The target is a CS domain-containing protein from Gastropoda.

Target sequence: MADFEVPVVTSEDIDLTTARVALVVTGLQITKGIFKKAKPKNGTVDVVFGERSFEVTAEIKGKNGVPKIYKQTIKKLPGLIDKDACTVDYKKDQVILTLKKEEEGSWAVQLSQSGLEQSDD

Starting nanobody, numbered sequentially along the chain: QVQLVESGGGLVQPGGSLRLSCVASGFTSGNYSWNWFRQAPGKEREFVAGVWALSRESYYADSVKGRFTVSRDDAKNTVYLQMNSLKPEDTGVYYCKRIDIRTKLTLWGQGTQVTVSS

Folding the sequences together gives this model.
Amino acid sequence: MADFEVPVVTSEDIDLTTARVALVVTGLQITKGIFKKAKPKNGTVDVVFGERSFEVTAEIKGKNGVPKIYKQTIKKLPGLIDKDACTVDYKKDQVILTLKKEEEGSWAVQLSQSGLEQSDD
Amino acid sequence: QVQLVESGGGLVQPGGSLRLSCVASGFTSGNYSWNWFRQAPGKEREFVAGVWALSRESYYADSVKGRFTVSRDDAKNTVYLQMNSLKPEDTGVYYCKRIDIRTKLTLWGQGTQVTVSS
């Protein structure tokens, strides 16, 4: 029985300093405060940024009360990132990563050819 | 080879209590999500309660909220299910499941029988 789901990943090269990654985490619910960013309502999301990588793990309560676990590892981004400047935002059914590039440059060609390298592990 | 062993099942009258234990043999070194499931005769296995690996919070199926409490003791590699105010519909085989969220390894126990009857 598969206890893990791998989120569908889309990416966008925003500009010379920034790329955006959206991970589809079906069933993720969010809460907002007037002065606060949206946060997961029905679970926990852990994001670890490396120098050229990221890993997302999500544990959420599904519609029928059934627990869901999502895990996605991208081991080799097109370039280096400033792991302390990257941010995480949440939308219904999505985890949004804003990646700050260590060096200015376009990732558009690499992303159009290969997308993000995805790990089965 | 790591195995999960449930214990604490038995026969109890309606309104009674039981405490189930699930002990993992072997070395513990990970972030574990723990679940309890149950299966009544002729029915599919259903979720009962669990403890999230990331938040360490407990969560419950609606049918057991307020009656059951799950807890964990990481030093003993053990998870517990305290079952209070038991009803005949709680009868079934209770299974422990442990998920290592780092390695994705999933383990199931062999199950322990809980019977709630007069």
């Amino acid at each position: 029985m598969a206890d893990f789901e791998v989120p569908v990943v889309t990416s966008e090269d925003i500009d010379l300093t920034t790329a955006r990654v959206a991970l589809v985490v079906t069933g993720l619910q969010i809460t907002k405060g007037i002065f606060k960013k949206a946060k997961p309502k029905n679970g926990t999301v852990d994001v670890v940024f490396g120098e050229r990588s990221f890993e997302v793990t999500a544990e959420i309560k599904g519609k029928n009360g059934v627990p869901k676990i999502y895990k996605q590892t991208i081991k080799k981004l097109p370039g280096l990132i400033d792991k302390d400047a990257c941010t995480v935002d949440y939308k219904k059914d999505q985890v949004i990563l804003t990646l700050k590039k260590e060096e200015e440059g376009s990732w558009a060609v690499q992303l159009s050819q290969s997308g993000l390298e995805q790990s089965d592990d | 080879q790591v195995q999960l062993v449930e214990s604490g099942g038995g026969l109890v009258q309606p309104g009674g209590s039981l405490r189930l234990s699930c002990v993992a043999s072997g070395f513990t070194s990970g972030n574990y999500s723990w679940n309890w499931f149950r299966q009544a005769p002729g029915k599919e296995r259903e979720f009962v309660a669990g403890v999230w690996a990331l938040s360490r919070e407990s969560y419950y199926a609606d049918s057991v909220k307020g009656r059951f409490t799950v807890s964990r003791d990481d030093a003993k590699n053990t998870v517990y299910l305290q079952m209070n105010s038991l009803k005949p519909e709680d009868t079934g085989v209770y299974y422990c499941k442990r998920i290592d969220i780092r390695t994705k390894l999933t383990l199931w126990g062999q199950g322990t029988q809980v019977t709630v009857s007069s």

All structures and binding changes here come from computational prediction, not from laboratory measurement.

Trial 1 makes L54→K + S55→I in CDR2 of the starting design, the first reference. L54 rests against target T44, D46, T57 and E59 and hydrogen-bonds to E59 through its backbone, while S55 only grazes T44 and E59. The pair is predicted to weaken affinity sharply, and no reliable pose emerges. Despite the nearby acids, lysine may be a poor substitute for leucine's compact nonpolar surface, though I55 could also contribute.

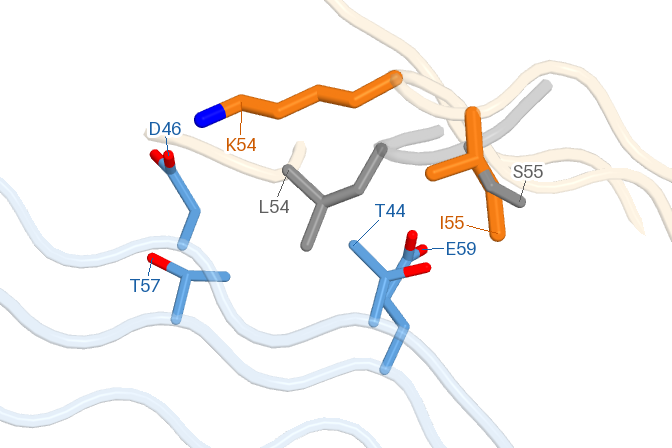
L54→K + S55→I overlaid on the reference pose near target T44, D46, T57 and E59, with old side chains gray, new ones orange and target residues blue. Dashes in these pictures mark polar contacts in a single prediction; some don't hold up in repeat predictions, and the text doesn't count them.

Trial 2 makes N31→R + K104→E. N31, in CDR1, has no lasting contact. K104, in CDR3, lies against target F4, K71 and D121 and hydrogen-bonds to the D120 backbone. If tested, this variant should come out ahead, and it becomes the reference. R31 forms a salt bridge with target D46, while E104 gives up D120 and D121, keeps F4 and pairs with K71. Both new charges meet an opposite one, so either or both may explain the gain.

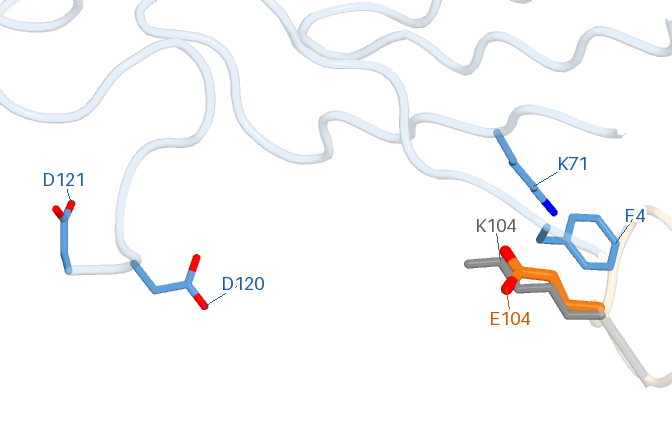
K104→E beside target F4, K71, D120 and D121.

Trial 3 makes N35→F + W52→K. N35, in CDR1, brushes target P67, and W52, in CDR2, spreads across E59, I60, K61 and P67. The variant's affinity is estimated to be far below the reference's, with no dependable pose. Trading a broad ring for a positive charge near target K61 is a plausible cause, as is crowding by F35.

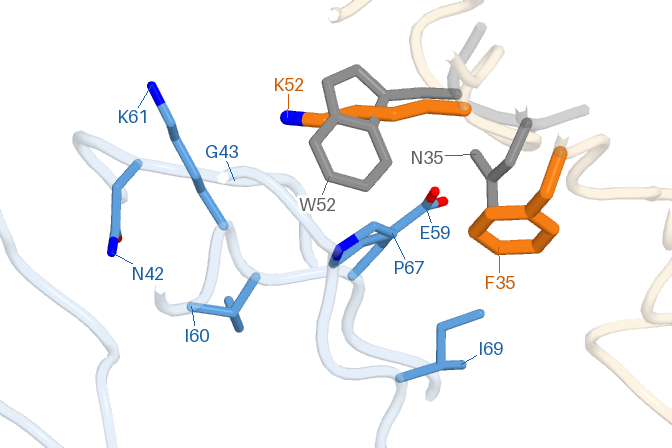
W52→K + N35→F with target residues including E59, I60, K61 and P67.

Trial 4 makes A53→H + L54→S. Both CDR2 residues hydrogen-bond to target E59 through their backbones, and L54 also covers T44, D46 and T57. The prediction is a large loss of affinity, without a settled pose. Serine probably leaves leucine's patch uncovered, and histidine may crowd the backbone's approach to E59.

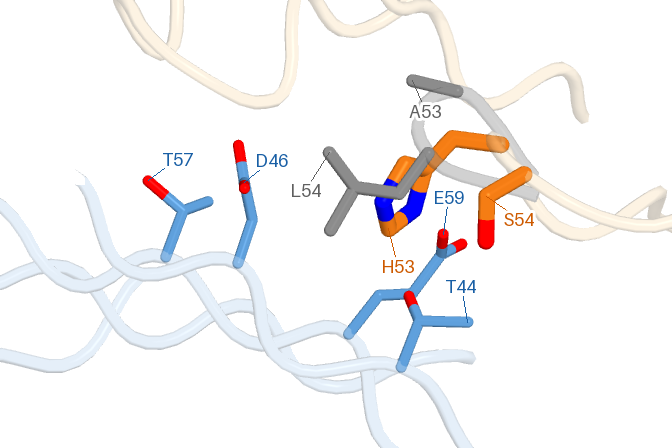
L54→S + A53→H near target T44, D46, T57 and E59.

Trial 5 makes R31→N + D100→G. R31 holds the salt bridge to target D46, and D100, in CDR3, has only a glancing contact with F4. In a test, this variant should fall well behind the reference, and its placement is uncertain. N31 cannot form the salt bridge, but the starting design docks with it, so glycine may add to the loss by loosening CDR3.

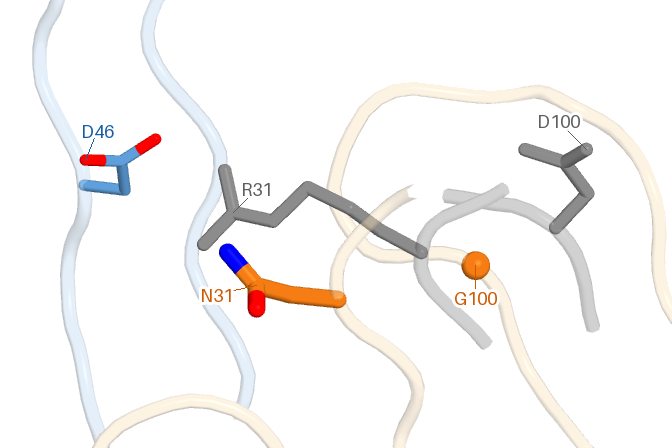
R31→N + D100→G with target D46.

Trial 6 makes N35→K + D100→Y, at residues that just reach target P67 and F4, respectively. Estimated affinity is much lower than the reference's, and no convincing complex forms. Such light contacts do not explain the loss; these positions may instead support the binder's loop shapes.

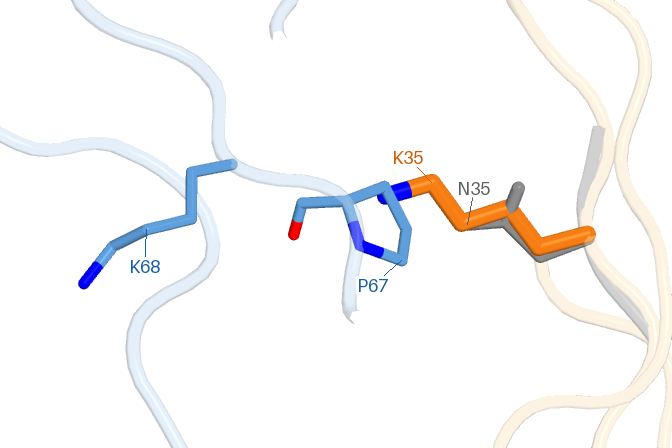
N35→K overlaid on the reference pose near target P67 and K68.

Trial 7 makes W52→M + D100→N. W52 spans target E59, I60, K61 and P67, while D100 skims F4. The pair is predicted to weaken affinity greatly. M52 retains only E59 and K61, and N100 still skims F4. Binder F47 picks up target V66, and binder K65 no longer sits near the like charge of target K61. Methionine's reduced coverage may be what costs this design.

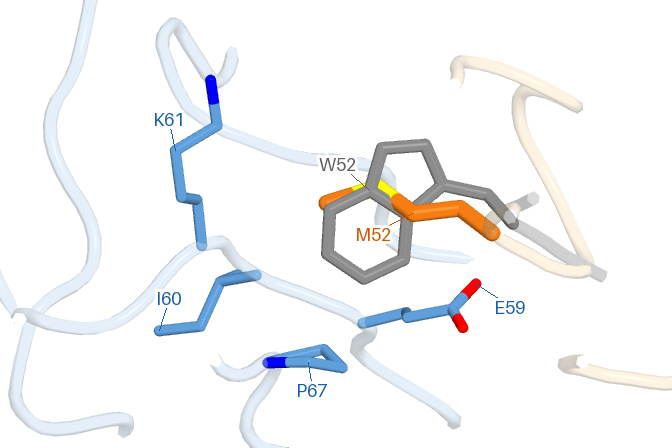
W52→M against target E59, I60, K61 and P67.

Trial 8 makes A53→G + I101→L. Both residues engage the target through backbone hydrogen bonds, A53 with E59 and I101, in CDR3, with K71. If tested, the variant should outperform the reference, and both mutations are carried forward. The hydrogen bonds persist, and L101 now nestles against target F4, E59 and I69. Leucine's branch point, farther from the backbone, may suit this surface, although G53 could share the credit.

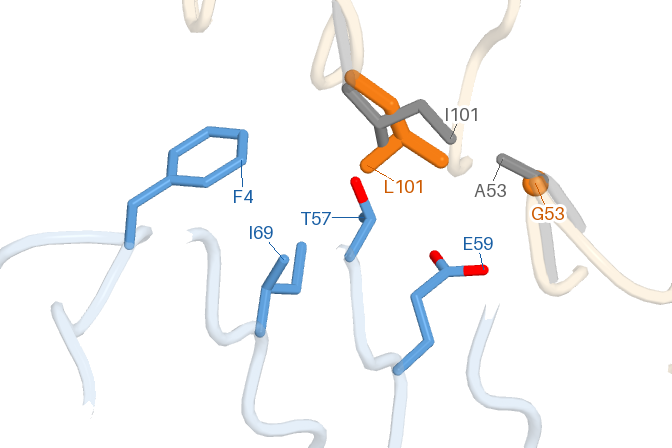
I101→L + A53→G with target F4, T57, E59 and I69.

Trial 9 makes G53→Y + Y59→F in CDR2. G53 bonds to target E59 through its backbone, and binder Y59 leans on target P67. The variant's affinity is estimated to be lower than the reference's. Both contacts survive, but binder L101 exchanges target I69 for T57, and binder R31 gains a salt bridge to target E55. Added bulk at 53 may shift the fit, or the lost hydroxyl at 59 may matter; the extra salt bridge does not compensate.

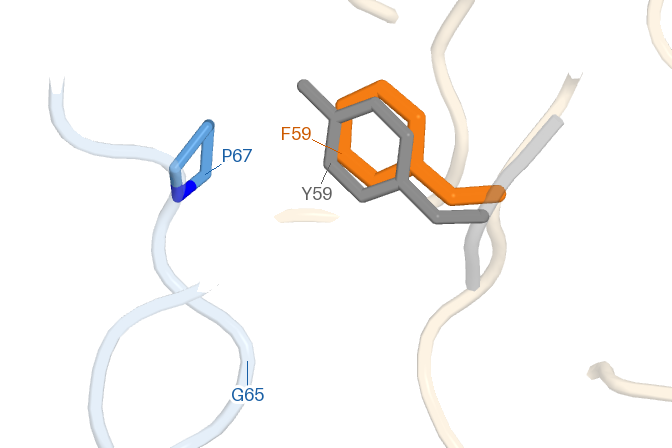
Y59→F near target G65 and P67.

Trial 10 makes L101→K + R102→T. Both CDR3 backbones hydrogen-bond to target K71, and L101 also touches F4, E59 and I69. A steep drop in affinity is predicted, with no trustworthy pose. Lysine likely sits poorly beside nonpolar F4 and I69, and threonine may disturb the backbone that meets K71.

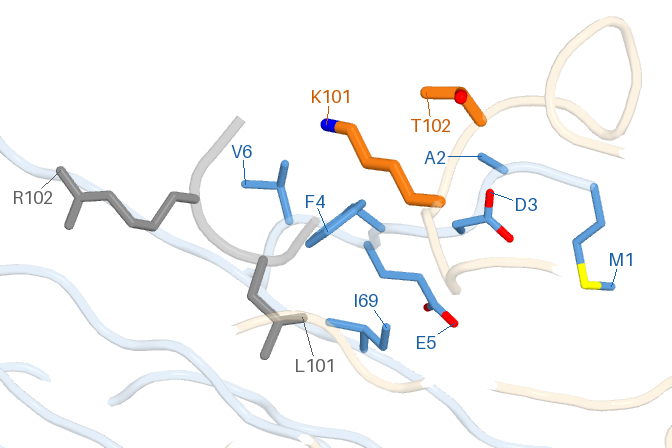
L101→K + R102→T overlaid on the reference pose near target D3, F4, V6 and I69.

Trial 11 makes S33→K + L54→N. S33, in CDR1, hydrogen-bonds to target E59, and L54 covers T44, D46, T57 and E59. Put to the test, this variant should trail the reference by a wide margin, and it finds no clear pose. A polar residue at 54 again accompanies a large loss, suggesting a need for nonpolar packing, though K33 may also fit badly.

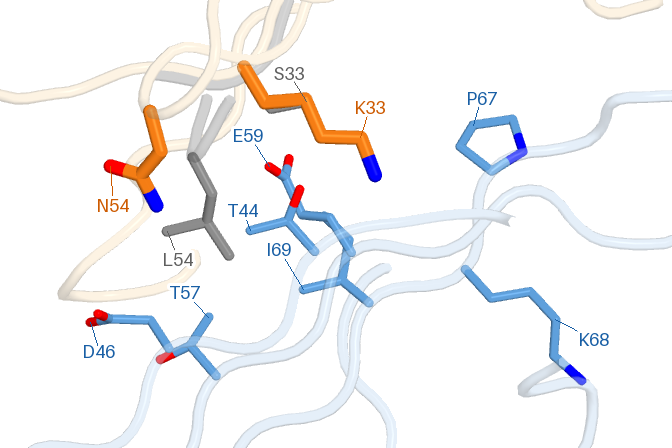
L54→N + S33→K overlaid on the reference pose near target T44, D46, T57, E59 and I69.

Trial 12 makes Y59→L + E104→D. Binder Y59 touches target P67, while E104 lies along F4 and K71 and forms a salt bridge with the latter. Affinity is estimated to fall below the reference's. L59 keeps P67, and D104 keeps F4 and the salt bridge but no longer lies along K71. Binder W52 trades target P67 for G43, and binder I99 loses target D3. The smaller side chains seem to preserve the basic chemistry while loosening the fit.

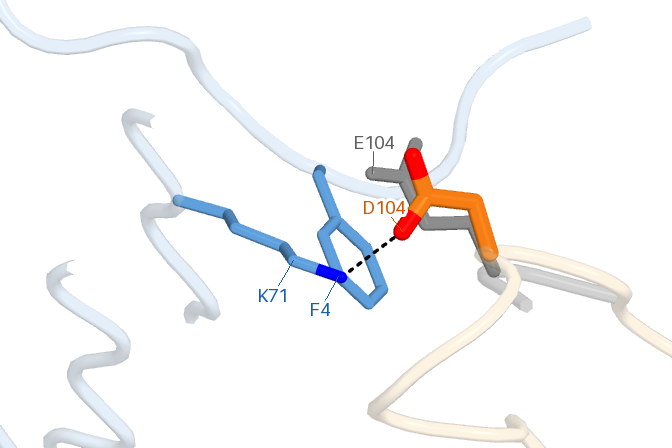
E104→D beside target F4 and K71.

Trial 13 makes L101→I + E104→Y. L101 contacts target F4, E59, I69 and K71, and E104 touches F4 and pairs with K71. The pair is predicted to reduce affinity severely, leaving the pose unresolved. Earlier designs dock with I101, so suspicion falls more on the bulky, uncharged Y104, though it is not tried alone.

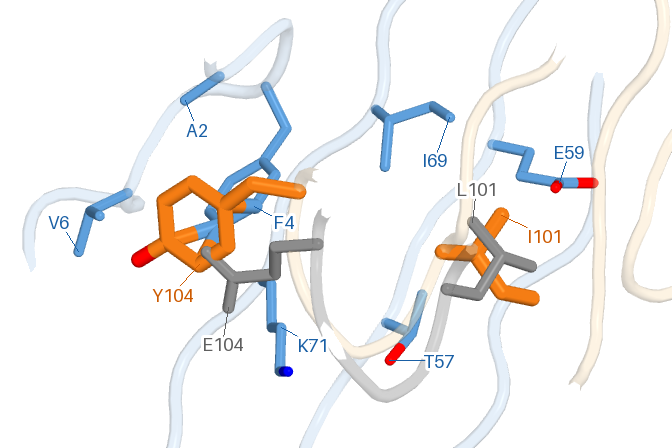
E104→Y + L101→I with target residues including F4, E59, I69 and K71.

Trial 14 makes G53→R + Y59→H. G53 supplies a backbone bond to target E59, and binder Y59 rests on P67. If tested, the variant should land far behind the reference, and no credible pose appears. Arginine may be too large here despite the acidic E59, and histidine may cover proline less well than tyrosine does.

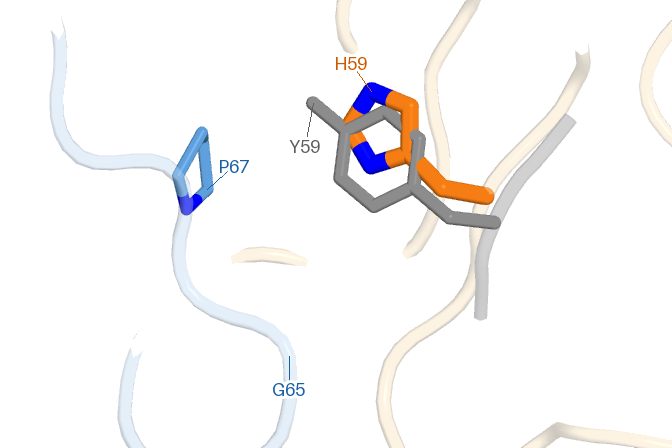
Y59→H near target G65 and P67.

Trial 15 makes S33→Q + S58→P. S33 hydrogen-bonds to target E59, whereas S58, in CDR2, makes no persistent contact. The variant's affinity is estimated to be higher, and it becomes the reference. Q33 keeps the hydrogen bond, and its longer side chain also reaches target I69. P58 stays off the target but might help by stiffening the binder's backbone.

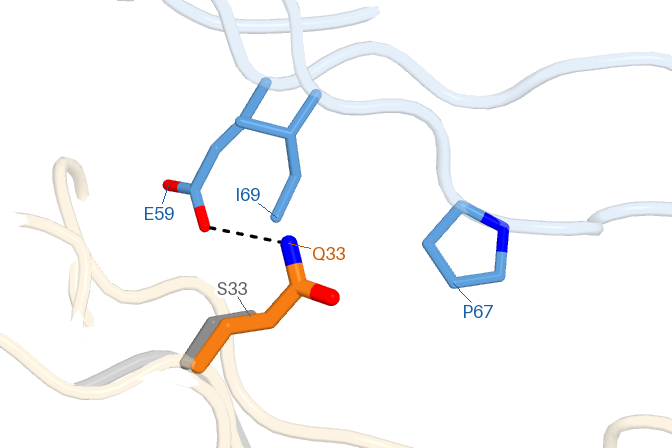
S33→Q with target E59, P67 and I69.

Trial 16 applies W52→M + D100→N to this newer reference. W52 again covers target E59, I60, K61 and P67, and D100 grazes F4. The pair is predicted to leave affinity about as it is, and the reference stays. M52 loses I60 but keeps P67, unlike in trial 7, while N100 still grazes F4. Binder N35 and F47 gain target V66 and binder L54 gains A58, while binder F47 and T106 lose packing against P67 and D3, respectively. The mutations adopted since trial 7 may cushion the change, so its cost appears to depend on the surrounding design.

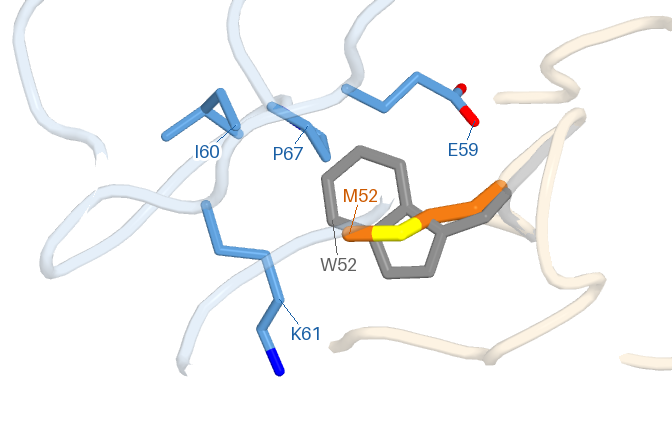
W52→M beside target E59, I60, K61 and P67.

The best design comes from trial 15 and carries N31→R + S33→Q + A53→G + S58→P + I101→L + K104→E. Its interface is modelled with confidence, and its predicted binding is far better than the starting design's.

Final sequence: QVQLVESGGGLVQPGGSLRLSCVASGFTSGRYQWNWFRQAPGKEREFVAGVWGLSREPYYADSVKGRFTVSRDDAKNTVYLQMNSLKPEDTGVYYCKRIDLRTELTLWGQGTQVTVSS

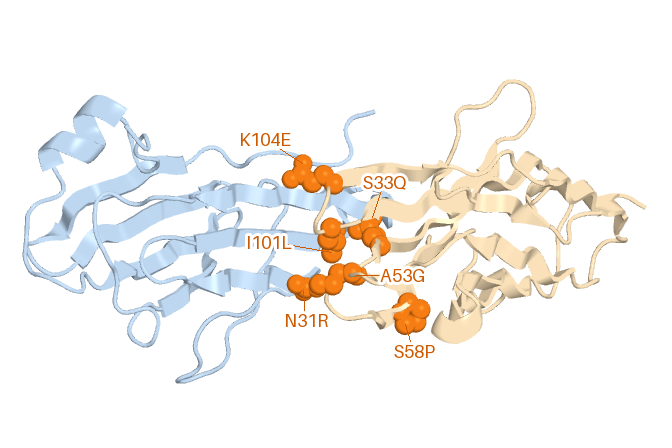
The whole final complex, with the target pale blue, the binder pale orange and side chains that differ from the start as orange spheres.

The predictions favor a binder that grips the strands around target E59 and K71 along with the loop residues D3 and F4. Since the mutations come in pairs, individual preferences remain inferences. Binder positions 53 and 54 hydrogen-bond through their backbones to target E59, and 101 and 102 to target K71. Around those bonds, the favored side chains are a small residue at 53, leucine at 54 over target T44 and T57, and leucine at 101 beside target F4 and I69. Glutamine at 33 offers both a hydrogen bond to E59 and contact with I69. Binder W52 and Y59 suit the surface around target P67, although methionine at 52 with N100 is tolerated in the best design.

The favored charges are binder R31 facing target D46, E104 facing K71, and the unchanged K97 facing D3. The predictions argue against polar or charged replacements for either leucine, bulky residues at 35 or 53, replacing binder Y59, and shortening or neutralizing E104. Binder positions 35 and 100 also call for care, because drastic changes there accompany large predicted losses despite their minimal contact with the target.